Biochemist: The target is a CYTH domain-containing protein from Eubacteriales.

Target sequence: MPKTNPENTAHMEIERKFVPKWLPNNLEQYPYHEIEQGYLCTSPTIRIRKMDDTYFLTYKSAGMLAHLEQEMPLSKEAYEHLRKKADGILITKRRYLIPLDSTHTIELDIFHDKLEGVTLAEVEFASVEEADSFIPPDWFGEDVTYESRYHNSEMSKGAFF

Starting minibinder: MSELLEYFLNLLKEKGLEEYVEELKEILSLAEKIGEKDEELFEDIMAVLYFIFEEFPDAGEGNEEENFKSVFKFARKMLKDDLEDLK

Co-folded model of the target and the binder:
Amino acid sequence: MPKTNPENTAHMEIERKFVPKWLPNNLEQYPYHEIEQGYLCTSPTIRIRKMDDTYFLTYKSAGMLAHLEQEMPLSKEAYEHLRKKADGILITKRRYLIPLDSTHTIELDIFHDKLEGVTLAEVEFASVEEADSFIPPDWFGEDVTYESRYHNSEMSKGAFF
Amino acid sequence: MSELLEYFLNLLKEKGLEEYVEELKEILSLAEKIGEKDEELFEDIMAVLYFIFEEFPDAGEGNEEENFKSVFKFARKMLKDDLEDLK
Repeated sequence: MPKTNPENTAHMEIERKFVPKWLPNNLEQYPYHEIEQGYLCTSPTIRIRKMDDTYFLTYKSAGMLAHLEQEMPLSKEAYEHLRKKADGILITKRRYLIPLDSTHTIELDIFHDKLEGVTLAEVEFASVEEADSFIPPDWFGEDVTYESRYHNSEMSKGAFF
Repeated sequence: MSELLEYFLNLLKEKGLEEYVEELKEILSLAEKIGEKDEELFEDIMAVLYFIFEEFPDAGEGNEEENFKSVFKFARKMLKDDLEDLK
């Protein structure tokens, strides 16, 4: 009988990240979320996030292309308390959800406040093989998937100041 | 609180984290002191601690020992700061 949790419900997140060369026109046609987030611990990643009117705590394993991710809801009050404990800066960004094809969505993050001017495009994949074979659209620019300074956790520590 | 301590100790044993028993005891002692002064804050903290400790063996690759140390260090600091604020 295995000793491990029989339901390891961690979601494997497999994604690639790019610095856009330009942005698509008419971004307002796409749905978007307003995001504030902070990091309570960065190795492993324990992140709190406000997304519109919902609040979460997220645990992420180490990884560049792929990592395990688990999430729990927070009350507004718990989020407000925990955000005072965040290390580094709070990150603020708008995330546009742009259809790429029938199964993939581009998450285009436009950062605000202390990270004004930073923009990242991210795509999540069902497998490492799919991620490795992905051909980005022209506007995606430099692939920064393996550059740790583009992890939001590193940006909260001042990677871009 | 002995019931809560036993629950977390069993959780550590199930996850193979027996080496962190003393740090867990310290963290729970701090949380209990907070609960004597602010029950709502205690409940929020305990929900986070339950989640964090249940998920740690499933954290994946990297330096697992340093990862667990970092989380326990964070938890201890957060709870000590909260307790000082409540005095």

Structural biologist: All structures and binding changes here come from a computational model that evaluates predicted interfaces, not from measurements.

Biochemist: What does p.Ala59Ile, in a binder loop, do?

Structural biologist: It is predicted to weaken binding greatly. The alanine rests against target Tyr59, whereas the mutant has no reliable docked arrangement. A bulky, branched side chain may not fit there, though that is only an inference. Alanine stays.

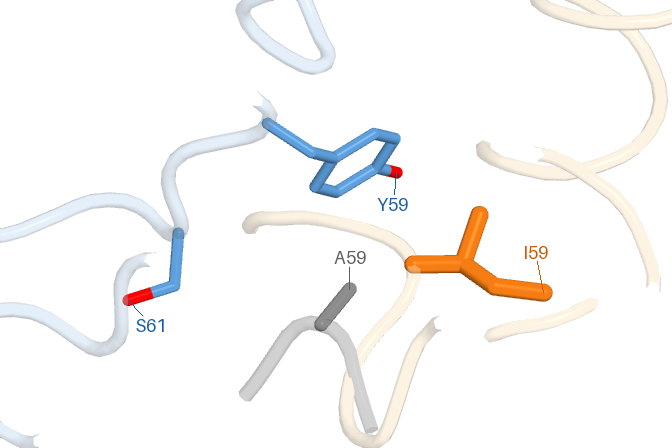
Close-up of p.Ala59Ile near target Tyr59 and Ser61, with the old side chain gray, the new one orange and target residues blue. Here and below, any dashes link polar atoms that lie close in one sampled model; a bond that most other predictions lack is treated as absent in the text.

Biochemist: And p.Leu41Thr, in the binder's third helix?

Structural biologist: Computed binding goes down sharply. Leucine lies against target His81, and with threonine the binder cannot be placed with confidence. The shorter, more polar side chain probably covers that ring poorly, so leucine remains.

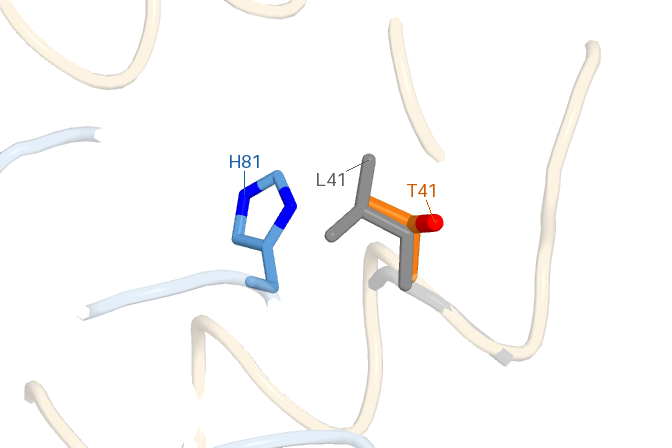
p.Leu41Thr beside target His81, with the mutant overlaid on the earlier pose.

Biochemist: What about p.Asp44Met, one turn along?

Structural biologist: That mutant is predicted to bind more tightly. Aspartate contacts only target Ala78, while methionine also reaches His81 and Leu82 on the same target helix. A flexible, nonpolar chain plausibly suits this patch better than a short, charged one. This becomes the parent sequence.

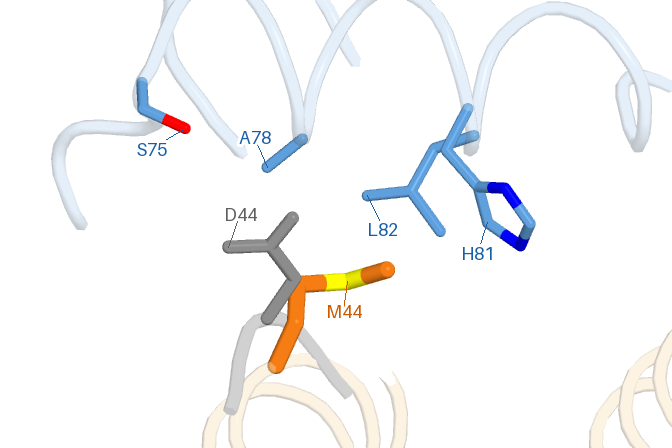
p.Asp44Met with target Ser75, Ala78, His81 and Leu82.

Biochemist: How does p.Phe74Lys fare in the fourth helix?

Structural biologist: It is favored by the calculation. Phenylalanine sits against target Leu40. Lysine preserves that contact, adds Cys41, hydrogen-bonds to the backbone of target Lys85 and forms a salt bridge with target Asp87. The site seems to suit a hydrocarbon stem with a positive tip. Lys74 joins Met44 in the parent sequence.

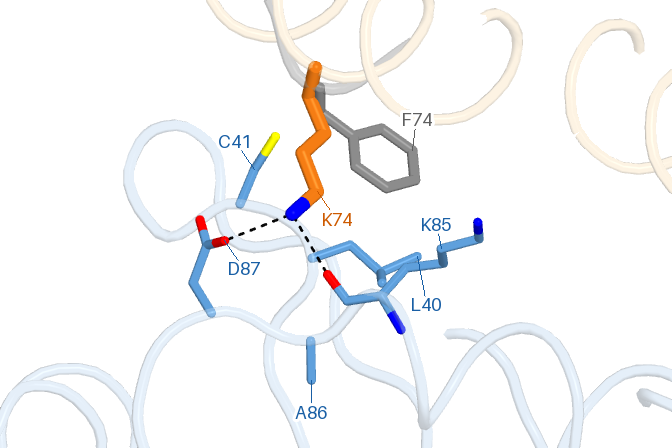
p.Phe74Lys with target Leu40, Cys41, Lys85, Ala86 and Asp87.

Biochemist: And p.Asn67Gln/p.Ser70Asn, in that same helix?

Structural biologist: Together they are predicted to strengthen binding. Glutamine lies against target Pro44, as the old asparagine does. Binder Ser70 only grazes target Cys41 and Ser43, but the longer Asn70 hydrogen-bonds to the Ser43 backbone. Meanwhile, binder Lys74 loses its contact with Cys41. The new bond may help, but neither substitution is tested alone. Both are carried forward.

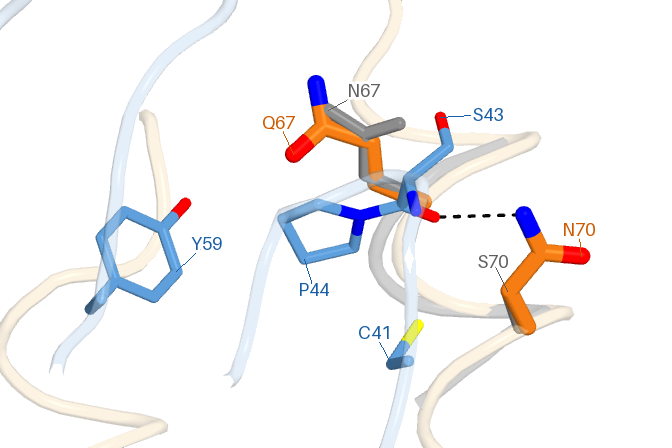
p.Asn67Gln/p.Ser70Asn with target Cys41, Ser43, Pro44 and Tyr59.

Biochemist: What happens with p.Glu61Asp, in a binder loop?

Structural biologist: Computed binding is essentially unchanged. Neither acidic side chain makes lasting contact with the target in this comparison, so the parent sequence keeps glutamate.

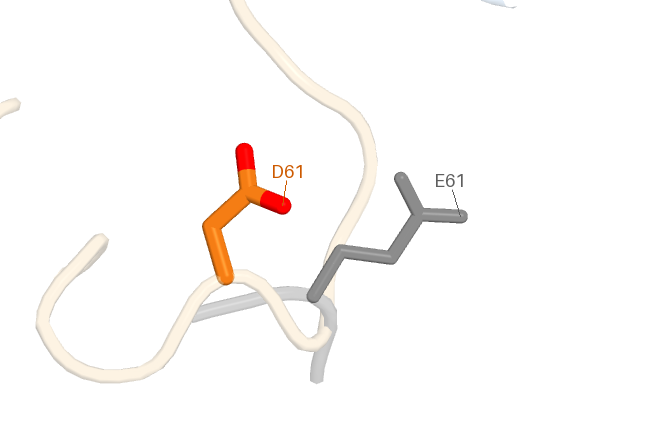
p.Glu61Asp, with the old binder overlaid on the new pose and no target residue close enough to draw.

Biochemist: Suppose it comes with a third-helix substitution, as p.Val48Thr/p.Glu61Asp?

Structural biologist: The pair is predicted to weaken binding. Valine nestles against target Leu57, while threonine only brushes Leu57 and Met72. Asp61 now touches target Ser61 and hydrogen-bonds to the Ala62 backbone. Binder Gln67 gains target Ser43, but binder Met44 and Glu55 lose Leu82 and Tyr59, respectively. Since p.Glu61Asp alone is neutral, threonine is the likelier cause, perhaps because its hydroxyl faces nonpolar neighbors. Neither is retained.

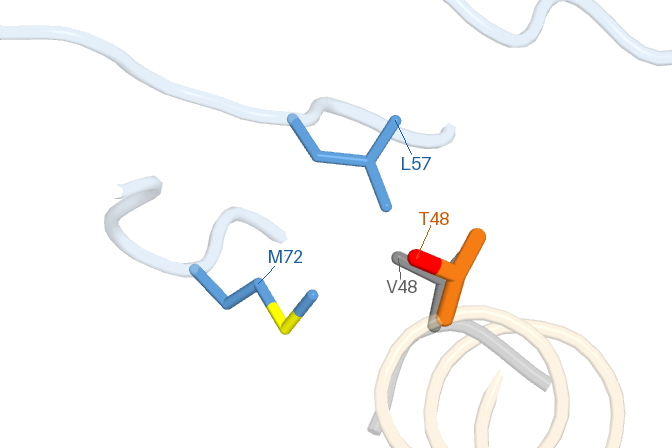
The p.Val48Thr substitution with target Leu57 and Met72.

Biochemist: What of p.Lys80Arg, in the fourth helix?

Structural biologist: The calculation shows no real preference. The positive charge is conserved and neither side chain steadily engages the target, so lysine stays.

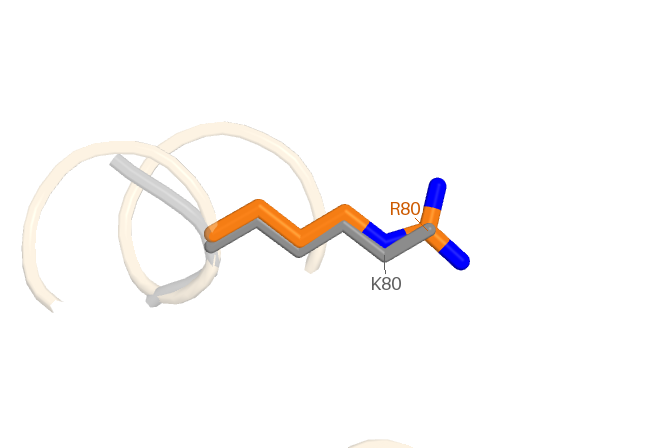
p.Lys80Arg, with no target residue near enough to draw.

Biochemist: And p.Ala47Lys, in the third helix?

Structural biologist: It is predicted to bind about as well as the parent sequence. Alanine skims target Pro2 and Met72, and lysine skims only Met72. The added charge finds no partner, and the substitution is dropped.

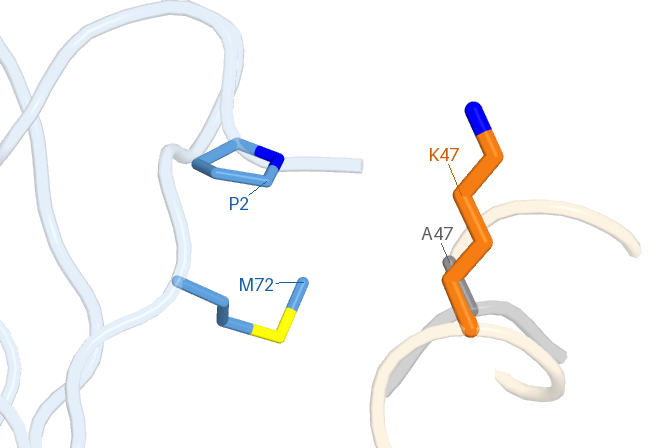
p.Ala47Lys with target Pro2 and Met72.

Biochemist: How about p.Tyr50Arg/p.Phe56Asn, in the third helix and the following loop?

Structural biologist: This mutant is strongly disfavored by the calculation. Position 50 trades a faint contact with target Pro2 for one with Thr4. Phe56 grazes target Tyr59, and asparagine grazes Tyr59 and Leu68. More broadly, the binder shifts: its Leu41 and Met44 lose target His81, and its Val48 moves from Leu57 to Ile46. Those losses may explain the decline, but I cannot assign it to either substitution. The parent sequence stands.

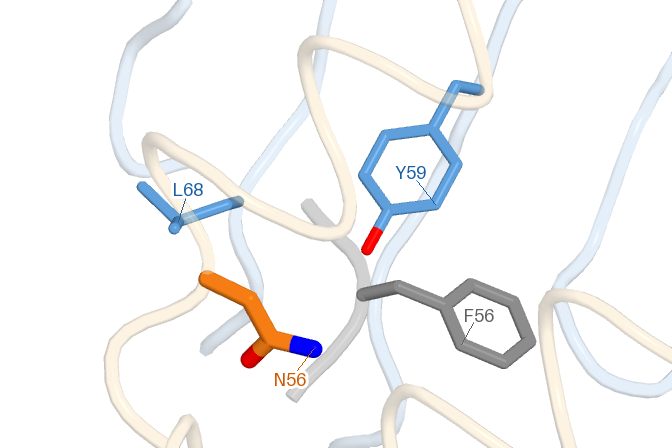
The p.Phe56Asn substitution with target Tyr59 and Leu68, with the old binder overlaid on the new pose.

Biochemist: What does p.Asp81Glu do in the fourth helix?

Structural biologist: Computed binding hardly moves. Aspartate only just reaches target Lys85, while the longer glutamate forms a salt bridge with it. Exposed ion pairs often contribute little, which may apply here. Aspartate remains.

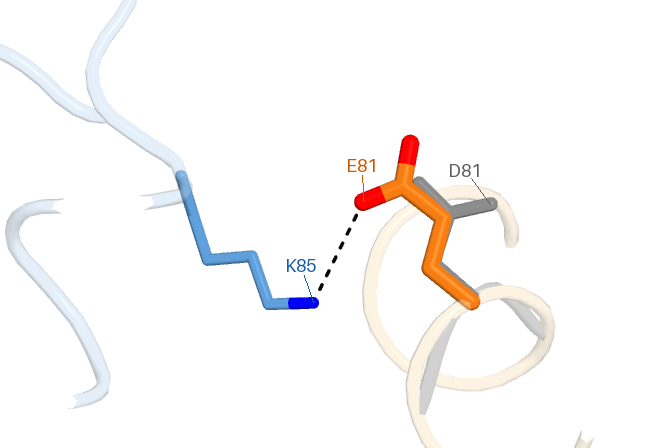
p.Asp81Glu with target Lys85.

Biochemist: Back in the third helix, what about p.Tyr50Val?

Structural biologist: No appreciable change in binding is predicted. Tyrosine's light touch on target Pro2 disappears, and valine makes no steady contact. The ring looks dispensable, but valine is not adopted.

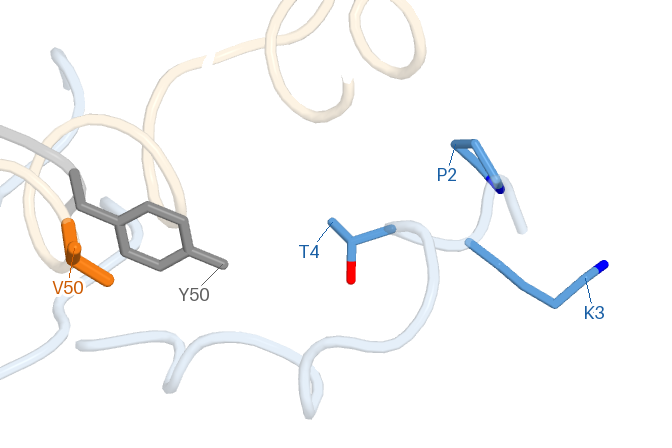
p.Tyr50Val with target Pro2, Lys3 and Thr4.

Biochemist: And p.Leu11Val/p.Glu61Asp, pairing the first helix with the loop?

Structural biologist: Computed binding stays about level. Neither residue at binder position 11 holds on to the target. Unlike glutamate, Asp61 here touches target Ser61 and hydrogen-bonds to Tyr59 and the Ala62 backbone. Binder Gln67 gains target Ser43, while binder Glu55 loses Tyr59. These changes may offset each other, and the parent sequence is unchanged.

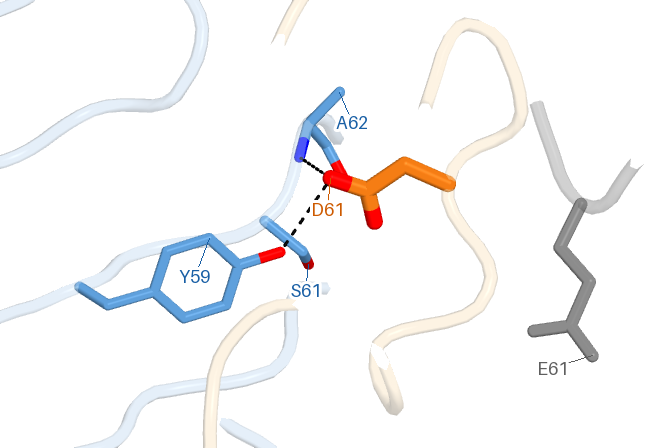
The p.Glu61Asp substitution with target Tyr59, Ser61 and Ala62, with the old binder overlaid on the new pose.

Biochemist: What about p.Tyr50Ala?

Structural biologist: It is neither favored nor disfavored by the calculation. Like valine, alanine gives up the marginal contact with target Pro2. Losing tyrosine therefore seems unlikely to explain the p.Tyr50Arg/p.Phe56Asn result, leaving arginine, asparagine or their combination as candidates. Tyrosine stays.

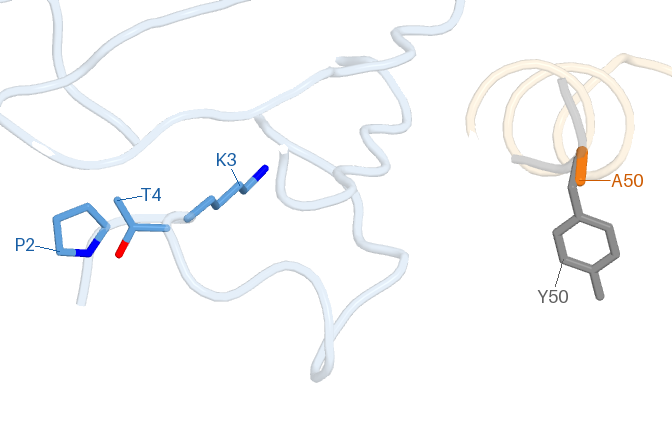
p.Tyr50Ala with target Pro2, Lys3 and Thr4.

Biochemist: And p.Leu4Phe, in the first helix?

Structural biologist: Predicted binding is much the same. Neither side chain contacts the target consistently, and although binder Gln67 picks up target Ser43, no benefit follows. Leucine remains.

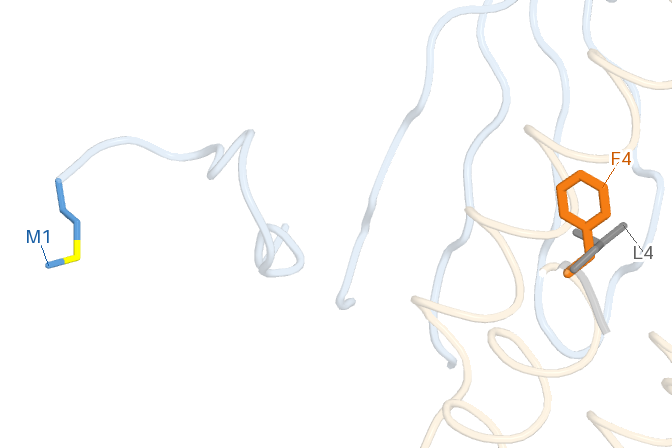
p.Leu4Phe with target Met1.

Biochemist: Which design comes out best overall?

Structural biologist: The one carrying p.Asp44Met/p.Asn67Gln/p.Ser70Asn/p.Phe74Lys. It is predicted to bind far more tightly than the starting design, with a confidently modelled interface.

Its sequence is: MSELLEYFLNLLKEKGLEEYVEELKEILSLAEKIGEKDEELFEMIMAVLYFIFEEFPDAGEGNEEEQFKNVFKKARKMLKDDLEDLK

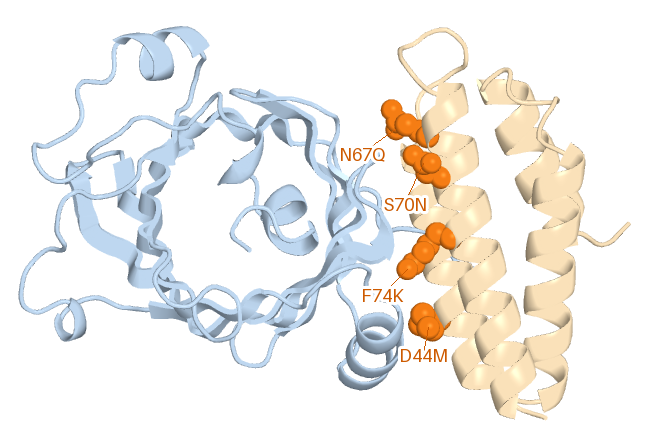
The whole final complex, with the target pale blue, the binder pale orange and side chains that differ from the start as orange spheres.

Biochemist: So what does this target want from a binder?

Structural biologist: The predictions favor a largely nonpolar third helix, with Leu41 and Met44 covering the target helix around His81, and Val48 against target Leu57. Binder Phe51 spans target Leu57, Tyr59 and Gln70 through Met72, Ile52 meets Ile46, and Glu55 hydrogen-bonds to Gln70, though these binder positions are never varied.

On the fourth helix, they favor Lys74, reaching past target Leu40 to Asp87, and the amide pair Gln67 and Asn70 at the target's Ser43–Pro44 loop. Binder Val71 against Pro44, Met78 against Lys85, and Asp82 bonding to His81 and Lys85 complete that face, also untested.

The substitutions tried at binder positions 4, 11, 47, 61, 80 and 81 bring no predicted gain, even where they add polar bonds, and neither do smaller nonpolar residues at 50. The calculation argues against isoleucine at 59, threonine at 41 and probably at 48, and Arg50 combined with Asn56.